# Fitting an antibody to ribosomal protein bS20

The target is small ribosomal subunit protein bS20 from Actinomycetes: MANIKSQKKRVLTNEKRRQRNQAIRSAVRTEIRKFREAVASGDKAAAEAQLRVASRAMDKAVTKGVFHRNNGANKKSKMANAFNKMS

The starting binder is an antibody Fv: VH: QVQLQQSGPRLVRPSQTLSLTCAISGDSVTNEDYGWSWIRQSPSRGLEWLGRTDPGEPPGNYYAVSVKSRITVNPDTSRNQFTLQLNSVTPEDTALYYCARSDDSNGFGTKLDYWGQGTLVTVSS VL: QSALTQPASVSGSPGQSITISCTGTSSDVGNMIYVSWYQQHPDKAPKVLLYDVSKRASGVSSRFSGSKSGNTASLTISGLQAEDQADYHCSSGATGLTVVFGGGTKLTVL

The site is helical and rich in positive charge. Binder residues carry H: for the heavy chain or L: for the light chain, target residues have no prefix, and numbering runs sequentially along each chain. At the start, H:E32 and H:D104 form salt bridges with R29 and R36 respectively, H:F108 rests against V39 and A40, and L:I33 meets K85.

All structures and outcomes here are computed rather than measured, so every verdict on binding is a prediction from a modeled interface. Each step mutates the incumbent, the best design so far, and is compared with it.

## CDR-H2 and CDR-L3

Q: Step 1 is H:P55->Y. What happens without this proline, whose backbone hydrogen-bonds to R33?

A: Predicted binding is stronger, and the mutation is kept. The tyrosine finds no lasting partner, while H:S105 loses touch with K78 and H:F108 with A40. The contacts do not explain the gain.

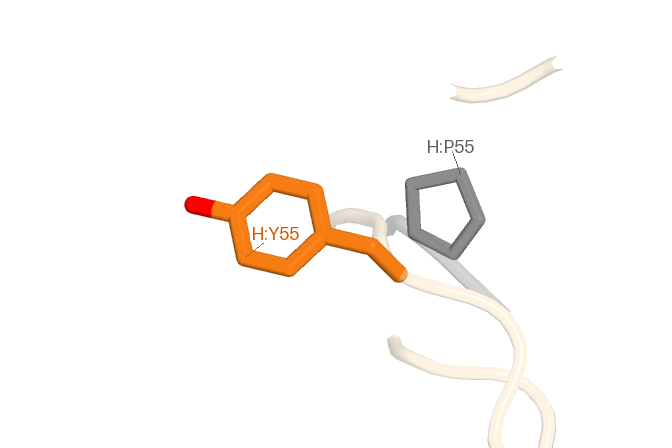
H:P55->Y, with the old side chain gray and the new one orange; target residues, blue in close-ups, are too distant to appear here. Here and below, any dashes link polar atoms that lie close in one sampled model; the text counts only contacts that most of the models share.

Q: H:D54 has no stable contact with the target. What does H:D54->E do?

A: It comes out ahead in the prediction and joins the incumbent. H:E54 forms a salt bridge with R36, probably because the extra methylene brings its carboxylate within reach. The positive H:R52 now also lies near R36.

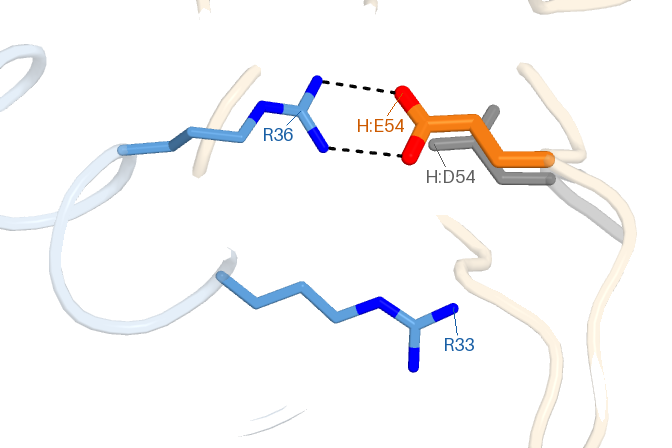
H:D54->E with target residues R33 and R36.

Q: L:T95 grazes A40 and S41. Does L:T95->S matter?

A: The prediction is about level, so threonine stays. Serine still brushes A40, suggesting that the missing methyl group contributes little.

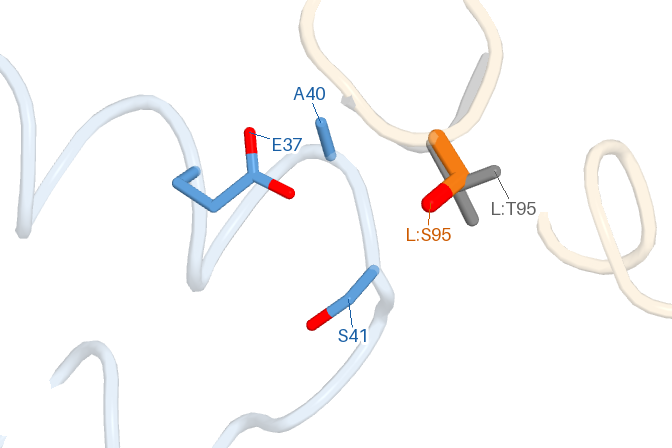
L:T95->S with target residues E37, A40 and S41.

## Around the arginines and K85

Q: H:R52 sits near R36, H:E57 makes a backbone hydrogen bond to R29, and L:I33 lies against K85 and M86. How do H:R52->Q, H:E57->L and L:I33->L fare together?

A: The variant falls far behind in the prediction and is dropped. It cannot be placed reliably on the target, so neither a particular contact nor a single mutation can be blamed.

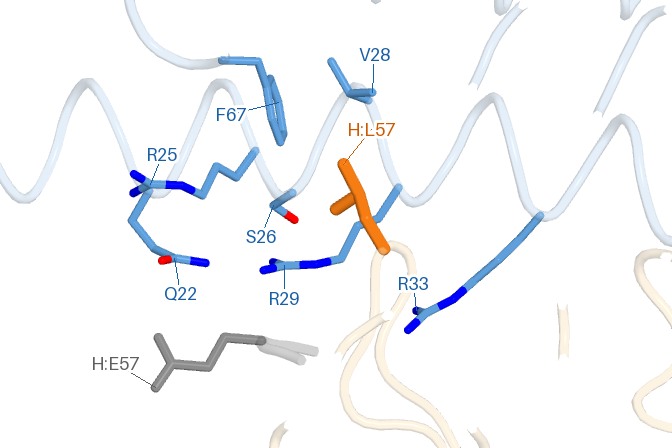
H:E57->L, with the variant laid onto the earlier design's pose, near target residues including Q22, S26, R29 and R33.

Q: Step 5 pairs H:R52->K, beside R36, with L:Y34->V, where the tyrosine leans on K85. What follows?

A: Predicted binding is weaker, and the incumbent stands. Lysine keeps a positive charge near R36, while valine loses the K85 contact. The shorter reach of valine is a plausible cause, though the mutations are not tested separately.

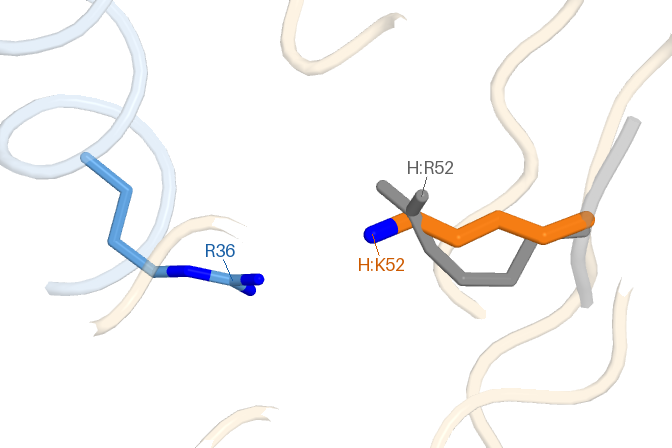
H:R52->K with target residue R36.

Q: H:D104 now only skims R36, and L:D52 forms a salt bridge with K85. What about H:D104->F with L:D52->I?

A: The pair underperforms in silico and is set aside. The binder adopts a different pose, with phenylalanine hardly meeting R36 and isoleucine holding nothing. Removing the charge partner of K85 may account for part of the loss.

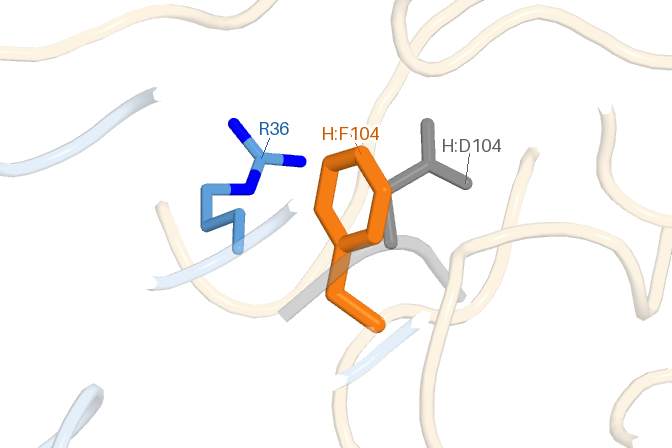
H:D104->F near target residue R36, with the old binder laid onto the new pose.

Q: H:E57 has its backbone bond to R29, and H:G60 brushes R33. How does the model rate H:E57->D plus H:G60->E?

A: The combination is predicted to impair binding, so neither is kept. H:E60 gains a salt bridge with R33, but H:D57 bonds to Q22 instead of R29, and H:P58 loses its backbone bond to R33. The disturbed loop contacts may outweigh the new charge pair.

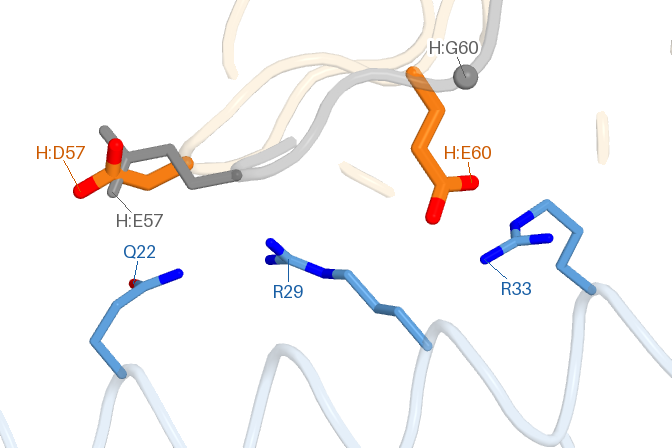
H:E57->D and H:G60->E with target residues Q22, R29 and R33.

## The CDR3 loops

Q: H:G107 makes a backbone hydrogen bond to R36, while L:G93 has no regular partner. What comes of H:G107->L and L:G93->L in step 8?

A: This design outperforms in silico and becomes the incumbent. H:L107 keeps the backbone bond and nestles against K75, K78 and M79, L:L93 covers A40, and H:P59 gains a backbone bond to R33. The leucines probably bury nonpolar surface, which includes the hydrocarbon stems of lysines, but their shares of the gain are unknown.

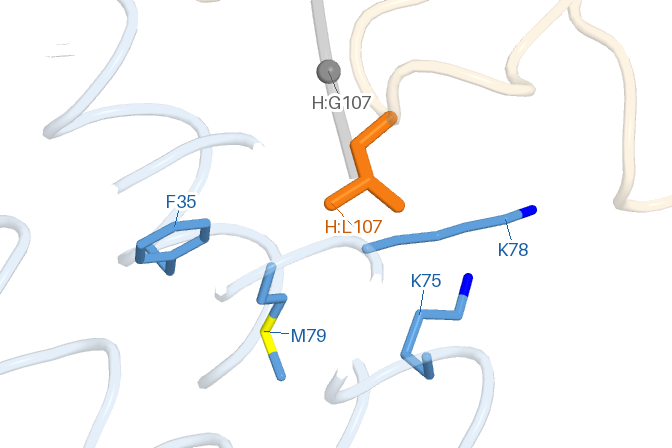
H:G107->L with target residues F35, K75, K78 and M79.

## CDR-H2 along Q22 to R36

Q: H:E57 now rests on Q22 as well as bonding to R29. Does reversing its charge with H:E57->K change anything?

A: Predicted binding is about the same, and glutamate stays. Lysine still meets Q22, its backbone bond moves to S26, and H:P58 picks up R29. Charge seems to count for little here.

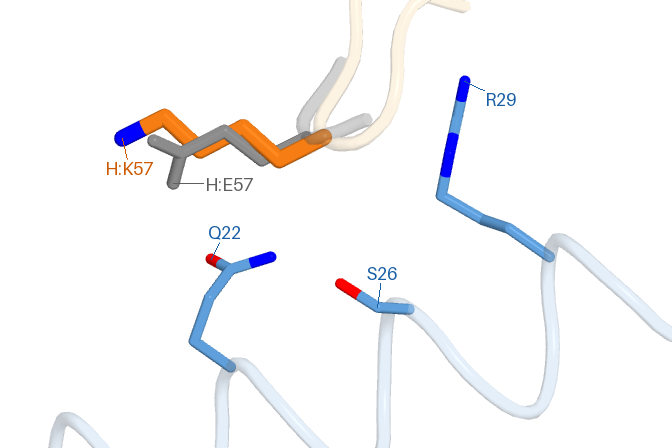
H:E57->K with target residues Q22, S26 and R29.

Q: What about a ring in place of that glutamate beside Q22 and R29, with H:E57->Y?

A: The model finds little difference, leaving the incumbent in place. Tyrosine preserves those contacts and adds a backbone bond to S26. Such bonds need no particular side chain, which may explain the tolerance.

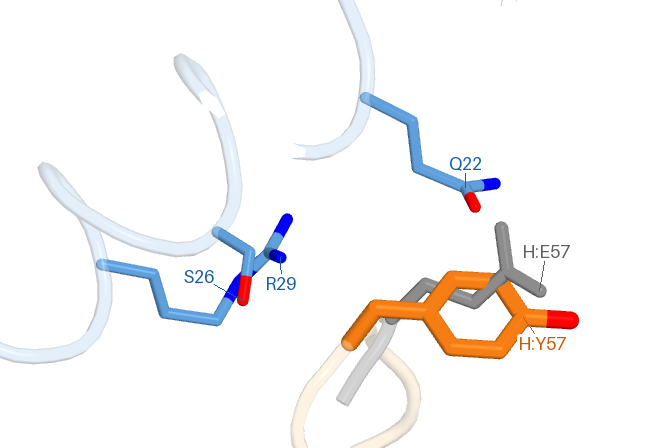
H:E57->Y with target residues Q22, S26 and R29.

Q: H:E54 forms a salt bridge with R36, and H:G60 lightly touches R33. How do H:E54->W and H:G60->Q perform?

A: The variant is less likely to bind, by the model, and is discarded. Glutamine settles against R33, but tryptophan has no lasting contact, and the backbone bonds from H:E57 to R29 and H:P58 to R33 disappear. Losing the R36 bridge is a likely cost, consistent with step 2.

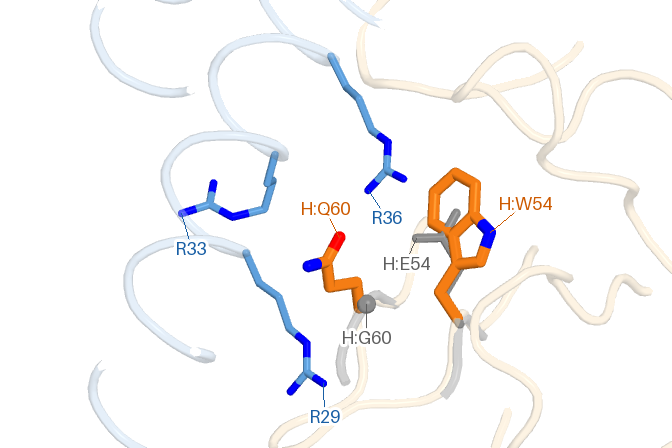
H:G60->Q and H:E54->W with target residues R29, R33 and R36.

Q: H:P59 bonds through its backbone to R33, while L:Y34 now just grazes V39, A82 and K85. What do H:P59->W and L:Y34->I bring?

A: They come out behind in the prediction and are not retained. Tryptophan merely skims R33, isoleucine is out of steady contact, and H:E57 loses its bond to R29. Proline may help shape the loop, or the tyrosine's reach may matter, as step 5 also suggests.

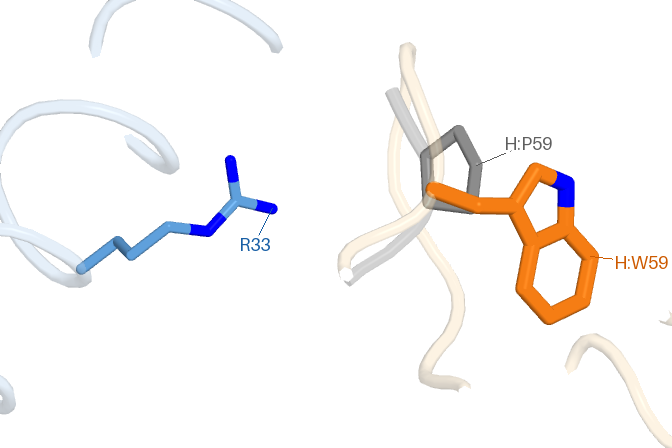
H:P59->W with target residue R33.

Q: Step 13 returns to the glutamate touching Q22 and R29. Where does H:E57->F land?

A: It roughly ties in silico, so the incumbent remains. Phenylalanine lies against Q22 and makes a backbone bond to S26. As with lysine and tyrosine, a quite different side chain appears able to do similar work.

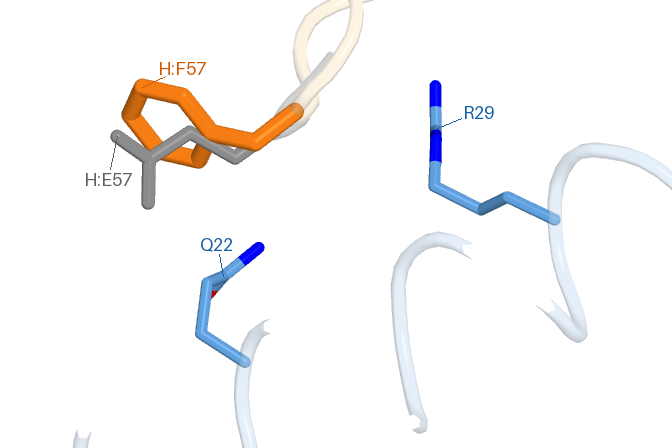
H:E57->F with target residues Q22 and R29.

## The loops surrounding R36

Q: H:R52 is close to R36, and H:L107 bonds to R36 while covering K75, K78 and M79. What is the effect of H:R52->D with H:L107->D?

A: Modeled binding weakens, and both are dropped. Neither aspartate holds a target contact, and the salt bridge that H:D104 makes with R36 in the incumbent is lost. Aspartate is probably too short and polar to replace leucine's packing, even beside lysines, though H:R52->D may also contribute.

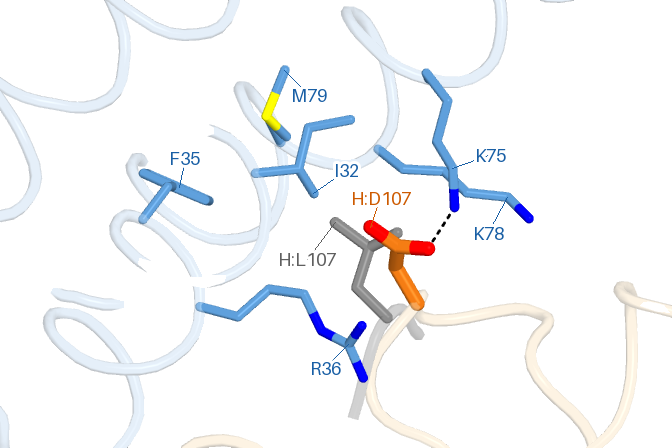
H:L107->D with target residues including R36, K75, K78 and M79.

Q: H:G60 brushes R33, H:D104 pairs with R36, and L:D28 has no consistent target contact. How do H:G60->E, H:D104->M and L:D28->E compare?

A: Together they are predicted to improve binding, and all are carried forward. H:E60 forms salt bridges with R29, R33 and R36, whereas H:M104 only grazes R36 and L:E28 stays unengaged. H:E32 and H:E57 give up their bonds to R29, and the backbone bond of H:P58 switches from R33 to R29.

Glutamate among the arginines is the likeliest source of the gain, but it is not isolated. The same mutation is part of the setback in step 7, so its value seems to depend on its neighbors.

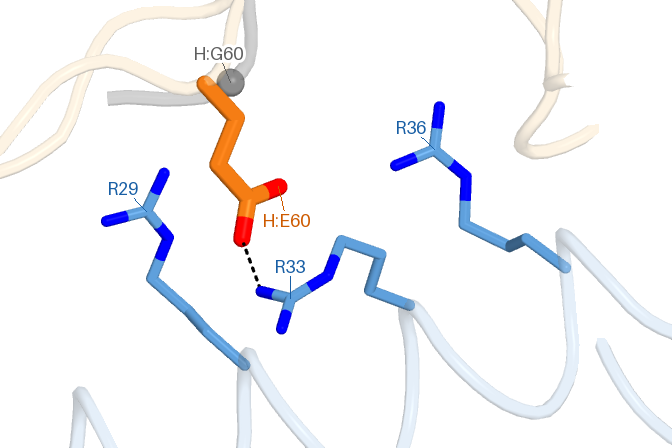
H:G60->E with target residues R29, R33 and R36.

Q: L:T95 skims A40 and S41, and L:L97 rests against R36 and E37. What happens with L:T95->M and L:L97->W?

A: The variant underperforms in silico, and the incumbent holds. Tryptophan adds contact with R33 and a hydrogen bond to E37, while methionine finds no partner. The pose shifts, bringing new contacts elsewhere but separating H:P58 and H:E60 from R29. The added bulk may push the binder out of a more favorable fit.

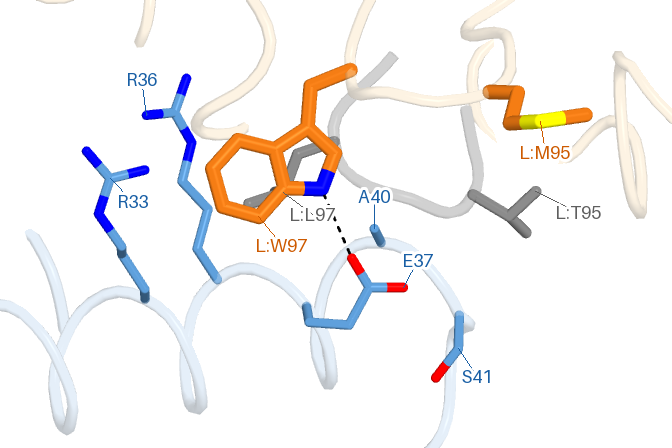
L:L97->W and L:T95->M with target residues R33, R36, E37, A40 and S41.

## The whole interface

The best design comes from step 15, and its predicted binding is far stronger than the start's: VH: QVQLQQSGPRLVRPSQTLSLTCAISGDSVTNEDYGWSWIRQSPSRGLEWLGRTEYGEPPENYYAVSVKSRITVNPDTSRNQFTLQLNSVTPEDTALYYCARSDMSNLFGTKLDYWGQGTLVTVSS VL: QSALTQPASVSGSPGQSITISCTGTSSEVGNMIYVSWYQQHPDKAPKVLLYDVSKRASGVSSRFSGSKSGNTASLTISGLQAEDQADYHCSSLATGLTVVFGGGTKLTVL

It carries H:D54->E, H:P55->Y, H:G60->E, H:D104->M, H:G107->L, L:D28->E and L:G93->L, and its interface is modeled with confidence.

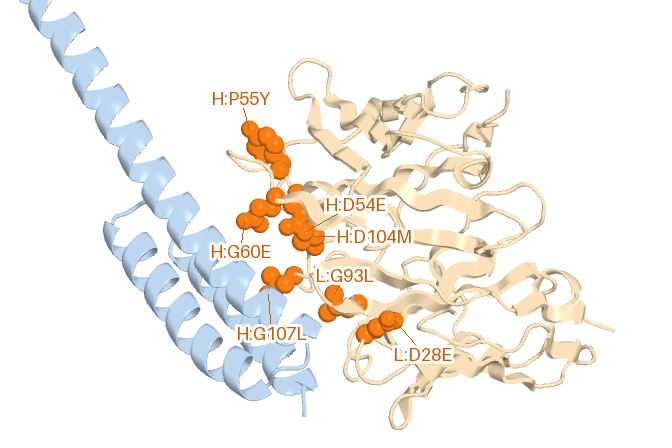
The final complex, with the target pale blue, the binder pale orange and side chains that differ from the start as orange spheres.

The predictions favor acidic side chains long enough to reach the target's arginines: H:E54 for R36, and H:E60 for R29, R33 and R36. Alongside them, they favor nonpolar and aromatic packing. H:L107 covers K75, K78 and M79, and H:F108 meets R36, V39 and A82. On the light chain, L:I33 and L:Y34 lie against K85, L:L93 against A40, and L:L97 against R36 and E37. H:E57 accepts lysine, tyrosine or phenylalanine without predicted gain.

The cautions are less certain, because each comes from combined mutations. The predictions argue against removing the acids H:E54 or L:D52, shrinking L:Y34, putting aspartate in place of H:L107, or replacing H:P59 or L:L97 with tryptophan. Every variant that changes H:R52 also falls behind, despite that arginine's apparent charge conflict with R36. Even on this positive surface, the model seems to reward an added acid only where it reaches a partner and suits the surrounding loop.